# A nanobody against a polymorphic toxin type 30 domain

The target is a polymorphic toxin type 30 domain-containing protein from Actinomycetes. The site poses a mixed chemical problem. Its strands place greasy and aromatic residues (Y18, V29, L31, I54, I56) beside a run of positive charge (K19, R20, K21). Its loops add M1 and a stretch rich in rings and prolines: W92, P93, H96, P97, L98, P99, Y100. A binder has to cover the nonpolar surface without leaving the polar and charged groups poorly matched.

All structures and outcomes here are computed by a prediction model; no assay has measured any of them.

Target sequence: MRALKPDPNGGAQKGIEYKRKDPETGNTVRLRVHDKDGTAPEGSNAANGDVYRISIGGRYQDEAGNLYHRQVHNPNSPNYNAAAANRTHIPWPSQHPLPY

The binder is a nanobody, numbered sequentially along its chain rather than by an antibody scheme.

Starting binder sequence: QVQLVESGGGLAQAGGSLRLSCAASGRTSDILEVAWFRQPPGKEREFVAAGQTESEKTYYADSVKGRFTISRDNAKNTVYLQMNSLKPEDTAVYYCAAIEFVTGLYGKLYFYWGQGTQVTVSS

Structure prediction before any mutation:
Amino acid sequence: MRALKPDPNGGAQKGIEYKRKDPETGNTVRLRVHDKDGTAPEGSNAANGDVYRISIGGRYQDEAGNLYHRQVHNPNSPNYNAAAANRTHIPWPSQHPLPY
Amino acid sequence: QVQLVESGGGLAQAGGSLRLSCAASGRTSDILEVAWFRQPPGKEREFVAAGQTESEKTYYADSVKGRFTISRDNAKNTVYLQMNSLKPEDTAVYYCAAIEFVTGLYGKLYFYWGQGTQVTVSS
């Protein structure tokens, strides 16, 4: 687990990343938690508060367990999907302590 | 399921020491982090210290750096908070908390709290 650097462009200022390798699949599994991102699209989960993201083998996961391409958030990619990009930024439960 | 139980709280004099324990039981193999939080009287809960289970990385609130040390005994599934040079401002209910990250076809987070242990530091 490591601390994320503050984004100098007004994005997230606090966060952590946890990373491990799944020994059965060889996939890198990543958990990333960060505070409100001022550069995120207006009305998005990341713009509204603390969020987390889970990725498995570089693909992002929504709350239902669906996996999306690593470029799902990139408007310049053919894999871009704004709704899925938002769903993969899952709101941190407000009653639970932040890990930073 | 994971269960967390704090112990070691009590009354201390300013300048004194206490050691808190957080014993974890149940399925503990996927715990990422154990942290200590405290809630002073009339204030919101605040972060104190955290330790990762898969590394030796530790993190401290600025108000406790150099005075408090988090450690763990993996054989006992127990995390400790050694509190030295206690101040009246350290008076609070101390909670341990854990984050479990279960992986497989997809990942899932689980969050656990202990019931808390009271620490009172008299001047």

In the starting model, CDR1 and CDR2 of the binder cover M1 and Y18 of the target, while CDR3 runs along the strands and reaches the W92 loop. This design is the first template.

## CDR3 at the W92 loop and on the strands

Trial 1 makes the mutation F111->M in CDR3. Carrying it, the binder is predicted to attach less firmly to the target. In the template, F111 packs against target residues W92, P93 and H96. The model gives M111 no dependable placement, so its new contacts cannot be read. Methionine is nonpolar but has no ring, and the likely cost is the aromatic surface facing W92 and H96. The template stays as it was.

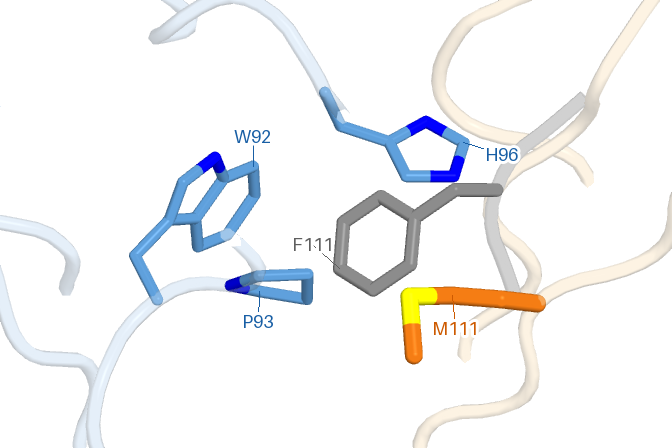
F111->M in close-up, with the old side chain gray, the new one orange, and target residues W92, P93 and H96 blue. Dashes in these pictures mark polar contacts in a single prediction; the text goes by what most predictions agree on, which may be fewer bonds.

Trial 2 pairs L32->Q in CDR1 with F101->H in CDR3. If both are introduced into the binder, binding is predicted to weaken greatly. L32 packs on M1 and Y18 of the target; F101 packs on Y18, V29, L31 and I54, and its backbone hydrogen-bonds to R20. The variant's pose is too uncertain to show what replaces these contacts. Both mutations put polar groups where nonpolar ones sat, a probable penalty, though the pair cannot be separated. Neither is kept.

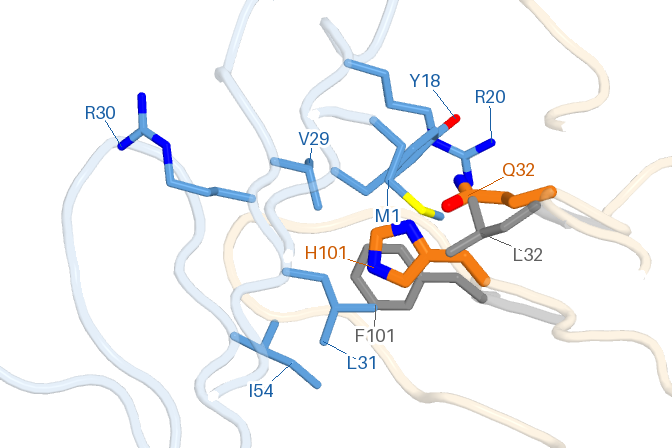
L32->Q and F101->H, with the variant laid onto the earlier design's pose, near target residues M1, Y18, R20, V29, R30, L31 and I54.

Trial 3 returns to CDR3 with F111->I. Following this mutation, predicted binding is reduced. I111 still packs on P93 of the target, but the contacts with W92 and H96 are gone. Away from the mutation, Q52 of the binder loses its hydrogen bond to the backbone of M1. Isoleucine is as greasy as the position could ask for, so the missing aromatic ring again looks like the problem. The template keeps F111.

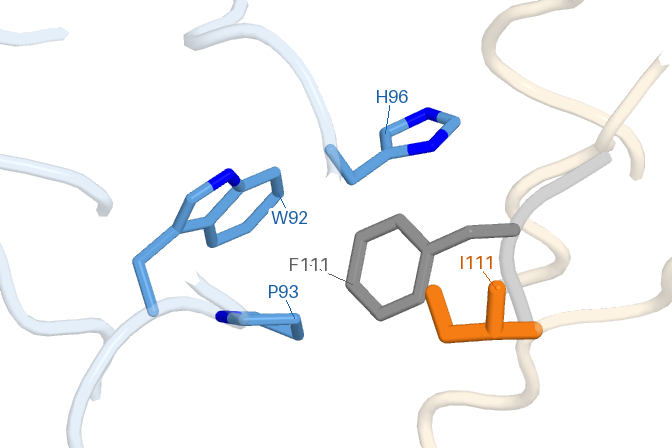
F111->I in close-up, with target residues W92, P93 and H96.

## CDR2 beside Y18, and the middle of CDR3

Trial 4 combines E54->M in CDR2 with L109->R in CDR3. The double variant shows much poorer predicted binding. E54 hydrogen-bonds to Y18 of the target and packs on it, while L109 packs on L31 and Y52. No reliable placement emerges for either new side chain. An arginine in place of L109 brings charge to a nonpolar contact, which may contribute, but the trial does not say how the loss divides. The template is unchanged.

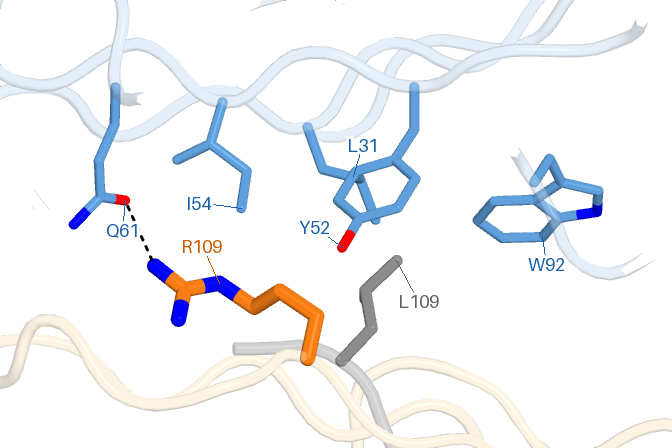
L109->R in close-up, with target residues L31, Y52, I54, Q61 and W92.

Trial 5 joins L32->Y in CDR1 to F101->I in CDR3. As a variant of the template, this is expected to be a weaker binder of the target. The positions are those of trial 2, with the same starting contacts: L32 on M1 and Y18, F101 across the strands. This time both replacements can pack, yet the model still cannot place them with confidence. F101->I gives up a ring that spans several target residues, one plausible cost. Both mutations are dropped.

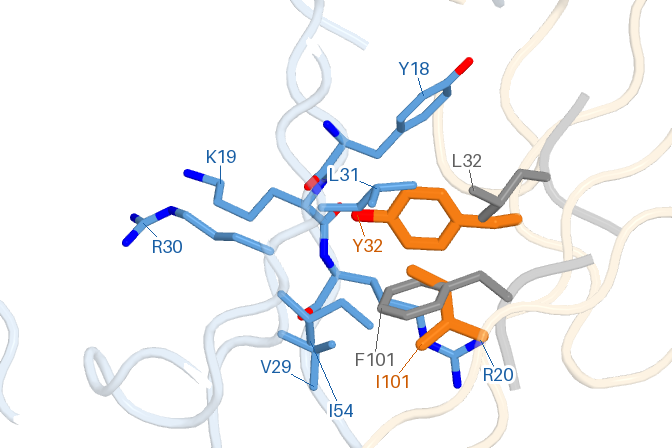
L32->Y and F101->I in close-up, with target residues Y18, K19, R20, V29, R30, L31 and I54.

## CDR2 near M1, and CDR1 near P97

Trial 6 makes two mutations in CDR2, E54->D and K57->S. Carrying them, the binder is predicted to attach more firmly to the target. D54 packs on M1 and Y18 but no longer hydrogen-bonds to Y18. K57 only grazed M1, and S57 makes no steady contact. Elsewhere, binder Y59 now packs on Y100 and I99 on P97, while E33 and Q52 lose contacts with M1. These mixed changes do not clearly explain the gain, and neither mutation can claim it alone. Both are carried forward in the new template.

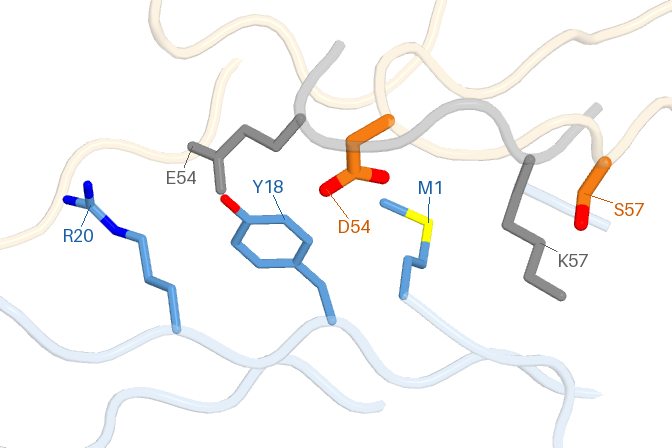
E54->D and K57->S in close-up, with target residues M1, Y18 and R20.

Trial 7 pairs A35->D in CDR1 with F111->G in CDR3. If both are introduced into the binder, binding is predicted to weaken greatly. A35 packs on P97 of the target, and F111 holds its contacts with W92, P93 and H96. The model finds no trustworthy position for the replacements. Glycine has no side chain with which to cover the W92 loop, and aspartate puts a charge near a proline; either could hurt. The template still carries A35 and F111.

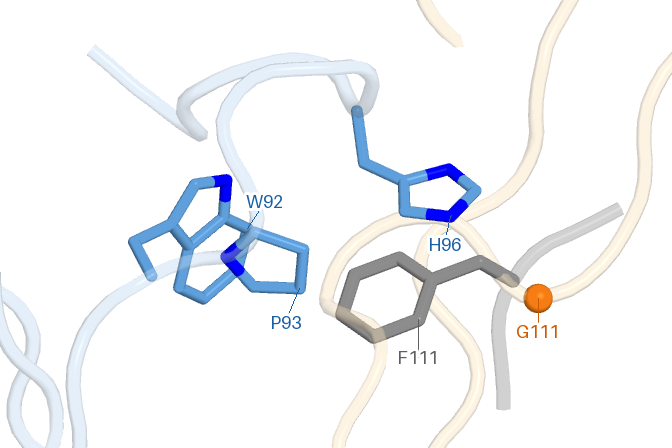
F111->G, with the variant laid onto the earlier design's pose, near target residues W92, P93 and H96.

## CDR1 and CDR2 across Y18 and K19

Trial 8 makes one mutation in CDR1, E33->F. Following it, predicted binding is greatly enhanced. E33 had packed on P99 of the target; F33 packs on Y18, L31 and P99. The pose shifts, and L32 gains packing on R20 and L31. Some contacts go, including D54 on Y18 and I99 on W92. A nonpolar ring in place of a charge probably suits this greasy patch better. F33 joins the template, alongside D54 and S57.

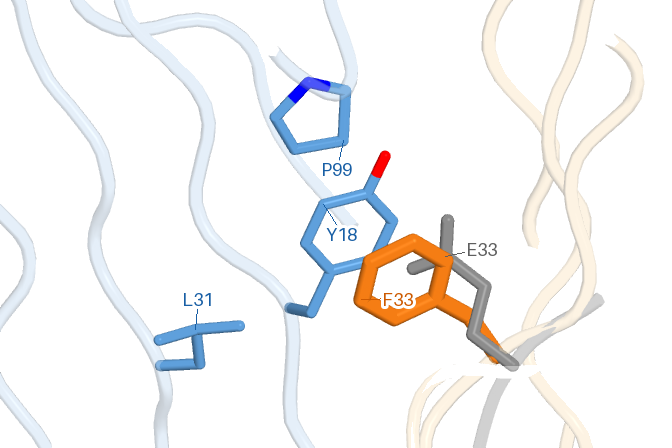
E33->F, with the old binder laid onto the new pose, near target residues Y18, L31 and P99.

Trial 9 changes CDR1 and CDR2 together, with F33->I and Q52->E. The double variant shows better predicted binding. I33 keeps its packing on Y18 but gives up L31 and P99. E52 keeps the hydrogen bonds that Q52 made to the backbone of M1 and K19, and adds packing on Y18 and K19. The negative charge of E52 may suit K19, but the trial does not isolate either mutation. The new template carries I33 and E52 as well as D54 and S57.

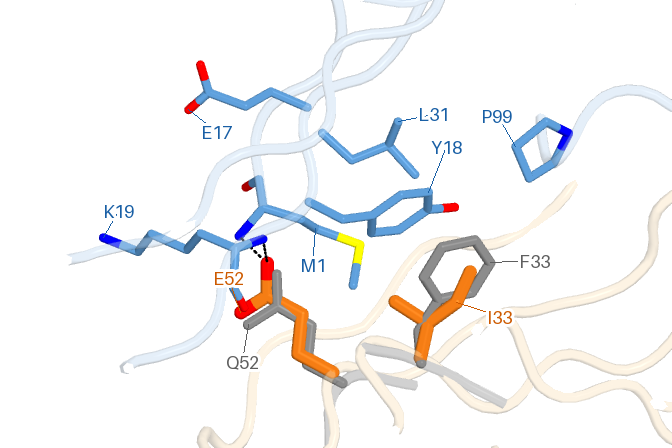
F33->I and Q52->E in close-up, with target residues M1, E17, Y18, K19, L31 and P99.

Trial 10 tests L32->Y in CDR1 by itself. As a variant of the template, it is predicted to be a weaker binder of the target. L32 now packs on Y18, K19, R20 and L31. Y32 packs only on R20, though it also hydrogen-bonds to that residue. D54 loses its hydrogen bond to the backbone of K21. The new polar contact apparently does not repay the lost nonpolar coverage. L32 stays.

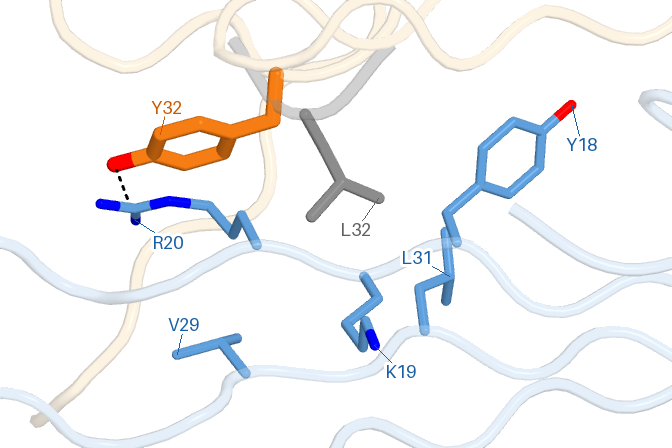
L32->Y in close-up, with target residues Y18, K19, R20, V29 and L31.

## CDR3 along the strands

Trial 11 places two tyrosines in CDR3, T103->Y and G107->Y. Carrying them, the binder is predicted to attach with about equal firmness. T103 packs on I56 of the target, whereas Y103 packs on T25. G107 barely reached Q61 and E63; Y107 hydrogen-bonds to D22, T25 and N27 and packs on D22, N27, V29 and I56. Against this, F101 loses I56 and L109 loses W92. The losses may offset the gains, and extra contacts alone do not secure an improvement. The template is not changed.

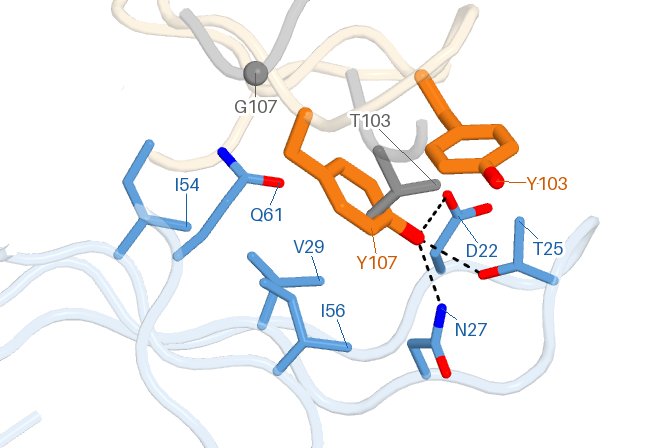
T103->Y and G107->Y in close-up, with target residues D22, T25, N27, V29, I54, I56 and Q61.

Trial 12 combines L32->V in CDR1 with L109->Y in CDR3. If both are introduced into the binder, binding is predicted to weaken greatly. L32 has its four-residue contact around Y18 and R20, and L109 packs on L31, Y52 and W92. The variant yields no pose firm enough to read. Valine is smaller than leucine and may cover less of the target, but the effect of L109->Y is not separated from it. Both leucines remain.

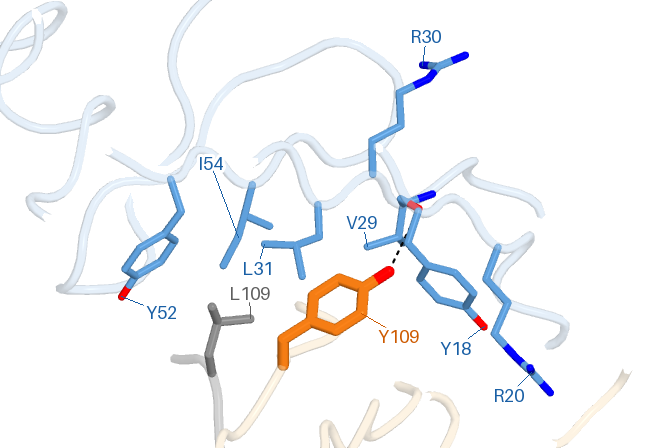
L109->Y in close-up, with target residues Y18, R20, V29, R30, L31, Y52 and I54.

Trial 13 makes F101->Y and F111->N, both in CDR3. Following these mutations, predicted binding is greatly reduced. F101 packs on V29, I54 and I56 of the target, and F111 on W92, P93 and H96. Neither replacement settles into a position that can be trusted. Asparagine removes the ring at 111, in line with the earlier trials there; whether the added hydroxyl at 101 also hurts is unresolved. The template keeps both phenylalanines.

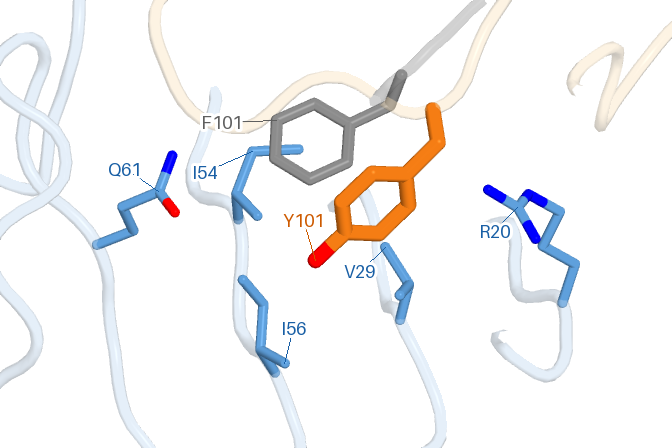
F101->Y, with the variant laid onto the earlier design's pose, near target residues R20, V29, I54, I56 and Q61.

## CDR2 at Y18 and M1, with its neighbors

Trial 14 pairs A50->E in CDR2 with I99->V in CDR3. The double variant shows much poorer predicted binding. A50 packs on Y18 of the target, but E50 only brushes P99. I99 had little contact, and V99 has none that lasts. The pose moves: T103 gains a hydrogen bond to R20, while L32 loses K19, R20 and L31. The larger, charged glutamate may not fit where alanine did. The template retains A50 and I99.

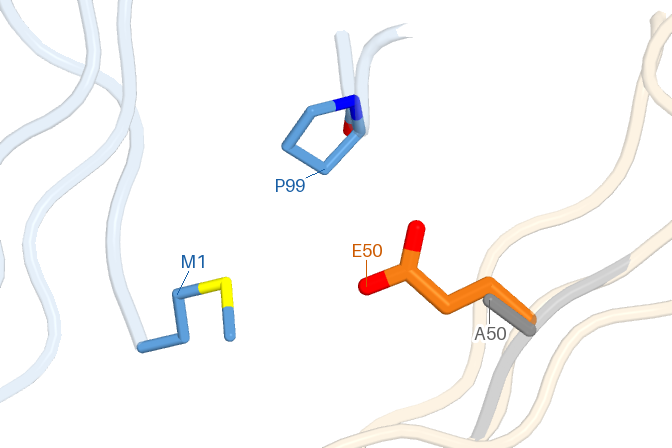
A50->E, with the old binder laid onto the new pose, near target residues M1 and P99.

Trial 15 joins L32->D in CDR1 to G107->R in CDR3. As a variant of the template, this is expected to be a much weaker binder of the target. D32 forms a salt bridge with R20 and hydrogen-bonds to Y18, but loses packing on K19 and L31. R107 finds no lasting contact. E52 also gives up its hydrogen bond to the backbone of K19. The new charge pairing evidently does not make up for what the pair of mutations costs. Neither is adopted.

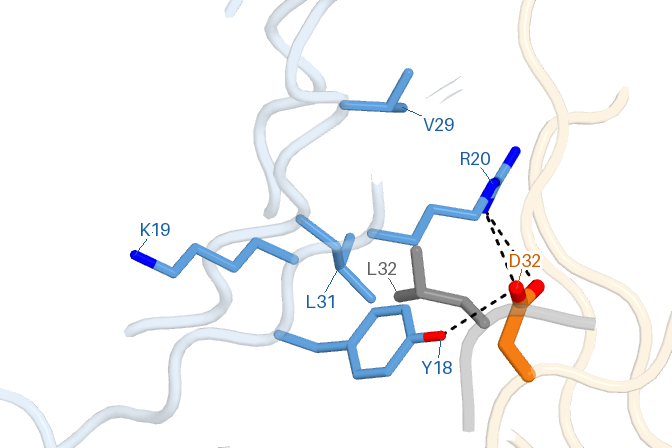
L32->D in close-up, with target residues Y18, K19, R20, V29 and L31.

Trial 16 combines E52->Y in CDR2 with F111->Q in CDR3. Carrying both, the binder is predicted to attach much less firmly. E52 hydrogen-bonds to the backbone of M1 and K19 and packs on M1, Y18 and K19; Y52 packs on M1 and P99 only. Q111 hydrogen-bonds to H96 and packs on it, but loses W92 and P93. The pose also shifts, pulling L32 off K19, R20 and L31. Loss of the acidic group at 52 and the ring at 111 may both matter. The template stands.

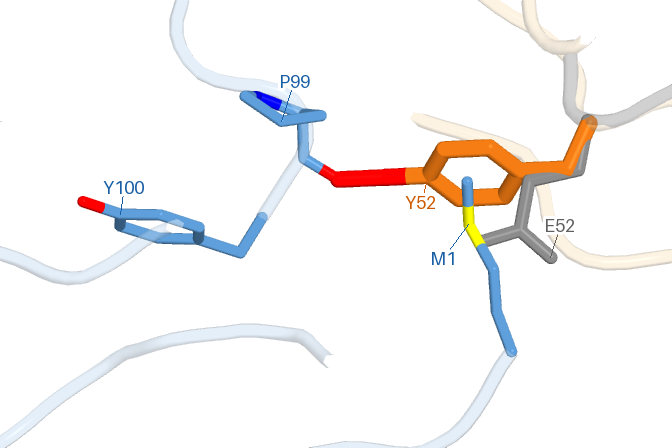
E52->Y, with the old binder laid onto the new pose, near target residues M1, P99 and Y100.

The best design overall is therefore the template from trial 9, which carries E33->I, Q52->E, E54->D and K57->S relative to the start. Its predicted binding is far better than that of the starting design.

Final binder sequence: QVQLVESGGGLAQAGGSLRLSCAASGRTSDILIVAWFRQPPGKEREFVAAGETDSESTYYADSVKGRFTISRDNAKNTVYLQMNSLKPEDTAVYYCAAIEFVTGLYGKLYFYWGQGTQVTVSS

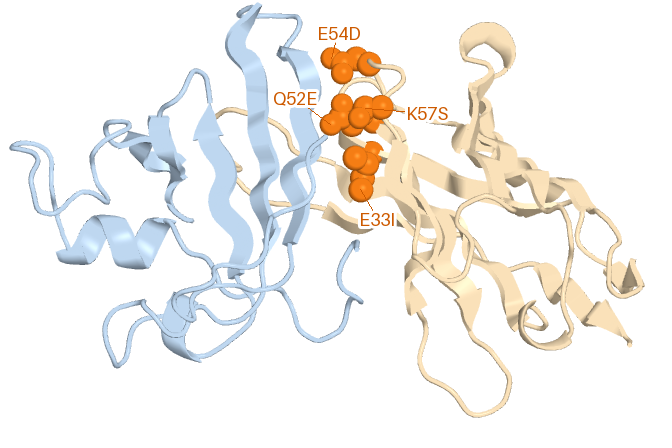
The whole final complex, target pale blue and binder pale orange, with the side chains that differ from the start as orange spheres.

## What this target wants from a binder

The predictions favor an aromatic side chain at binder position 111, facing W92, P93 and H96. Methionine and isoleucine each fall short alone, and glycine, asparagine and glutamine appear only in weaker pairs. Position 32 favors leucine against Y18, K19, R20 and L31: tyrosine is weaker alone, and polar, acidic or smaller replacements do poorly in company. Polar contacts with R20 do not rescue it.

Position 33 favors a nonpolar side chain near Y18. Phenylalanine clearly improves on glutamate, but isoleucine's share in the later gain is unknown. At 52, glutamate reaches M1 and K19 and belongs to the best design, though its own effect is not isolated. The same doubt covers aspartate at 54 and serine at 57.

Phenylalanine at 101 and leucine at 109 give nonpolar cover along the strands, and every replacement tried there sits in a weaker pair. It seems prudent to avoid charge at 35, 50 and 109, though each was tested only in company. New contacts at the edge, such as those of tyrosine at 107, are no assurance of a gain if the central packing loosens.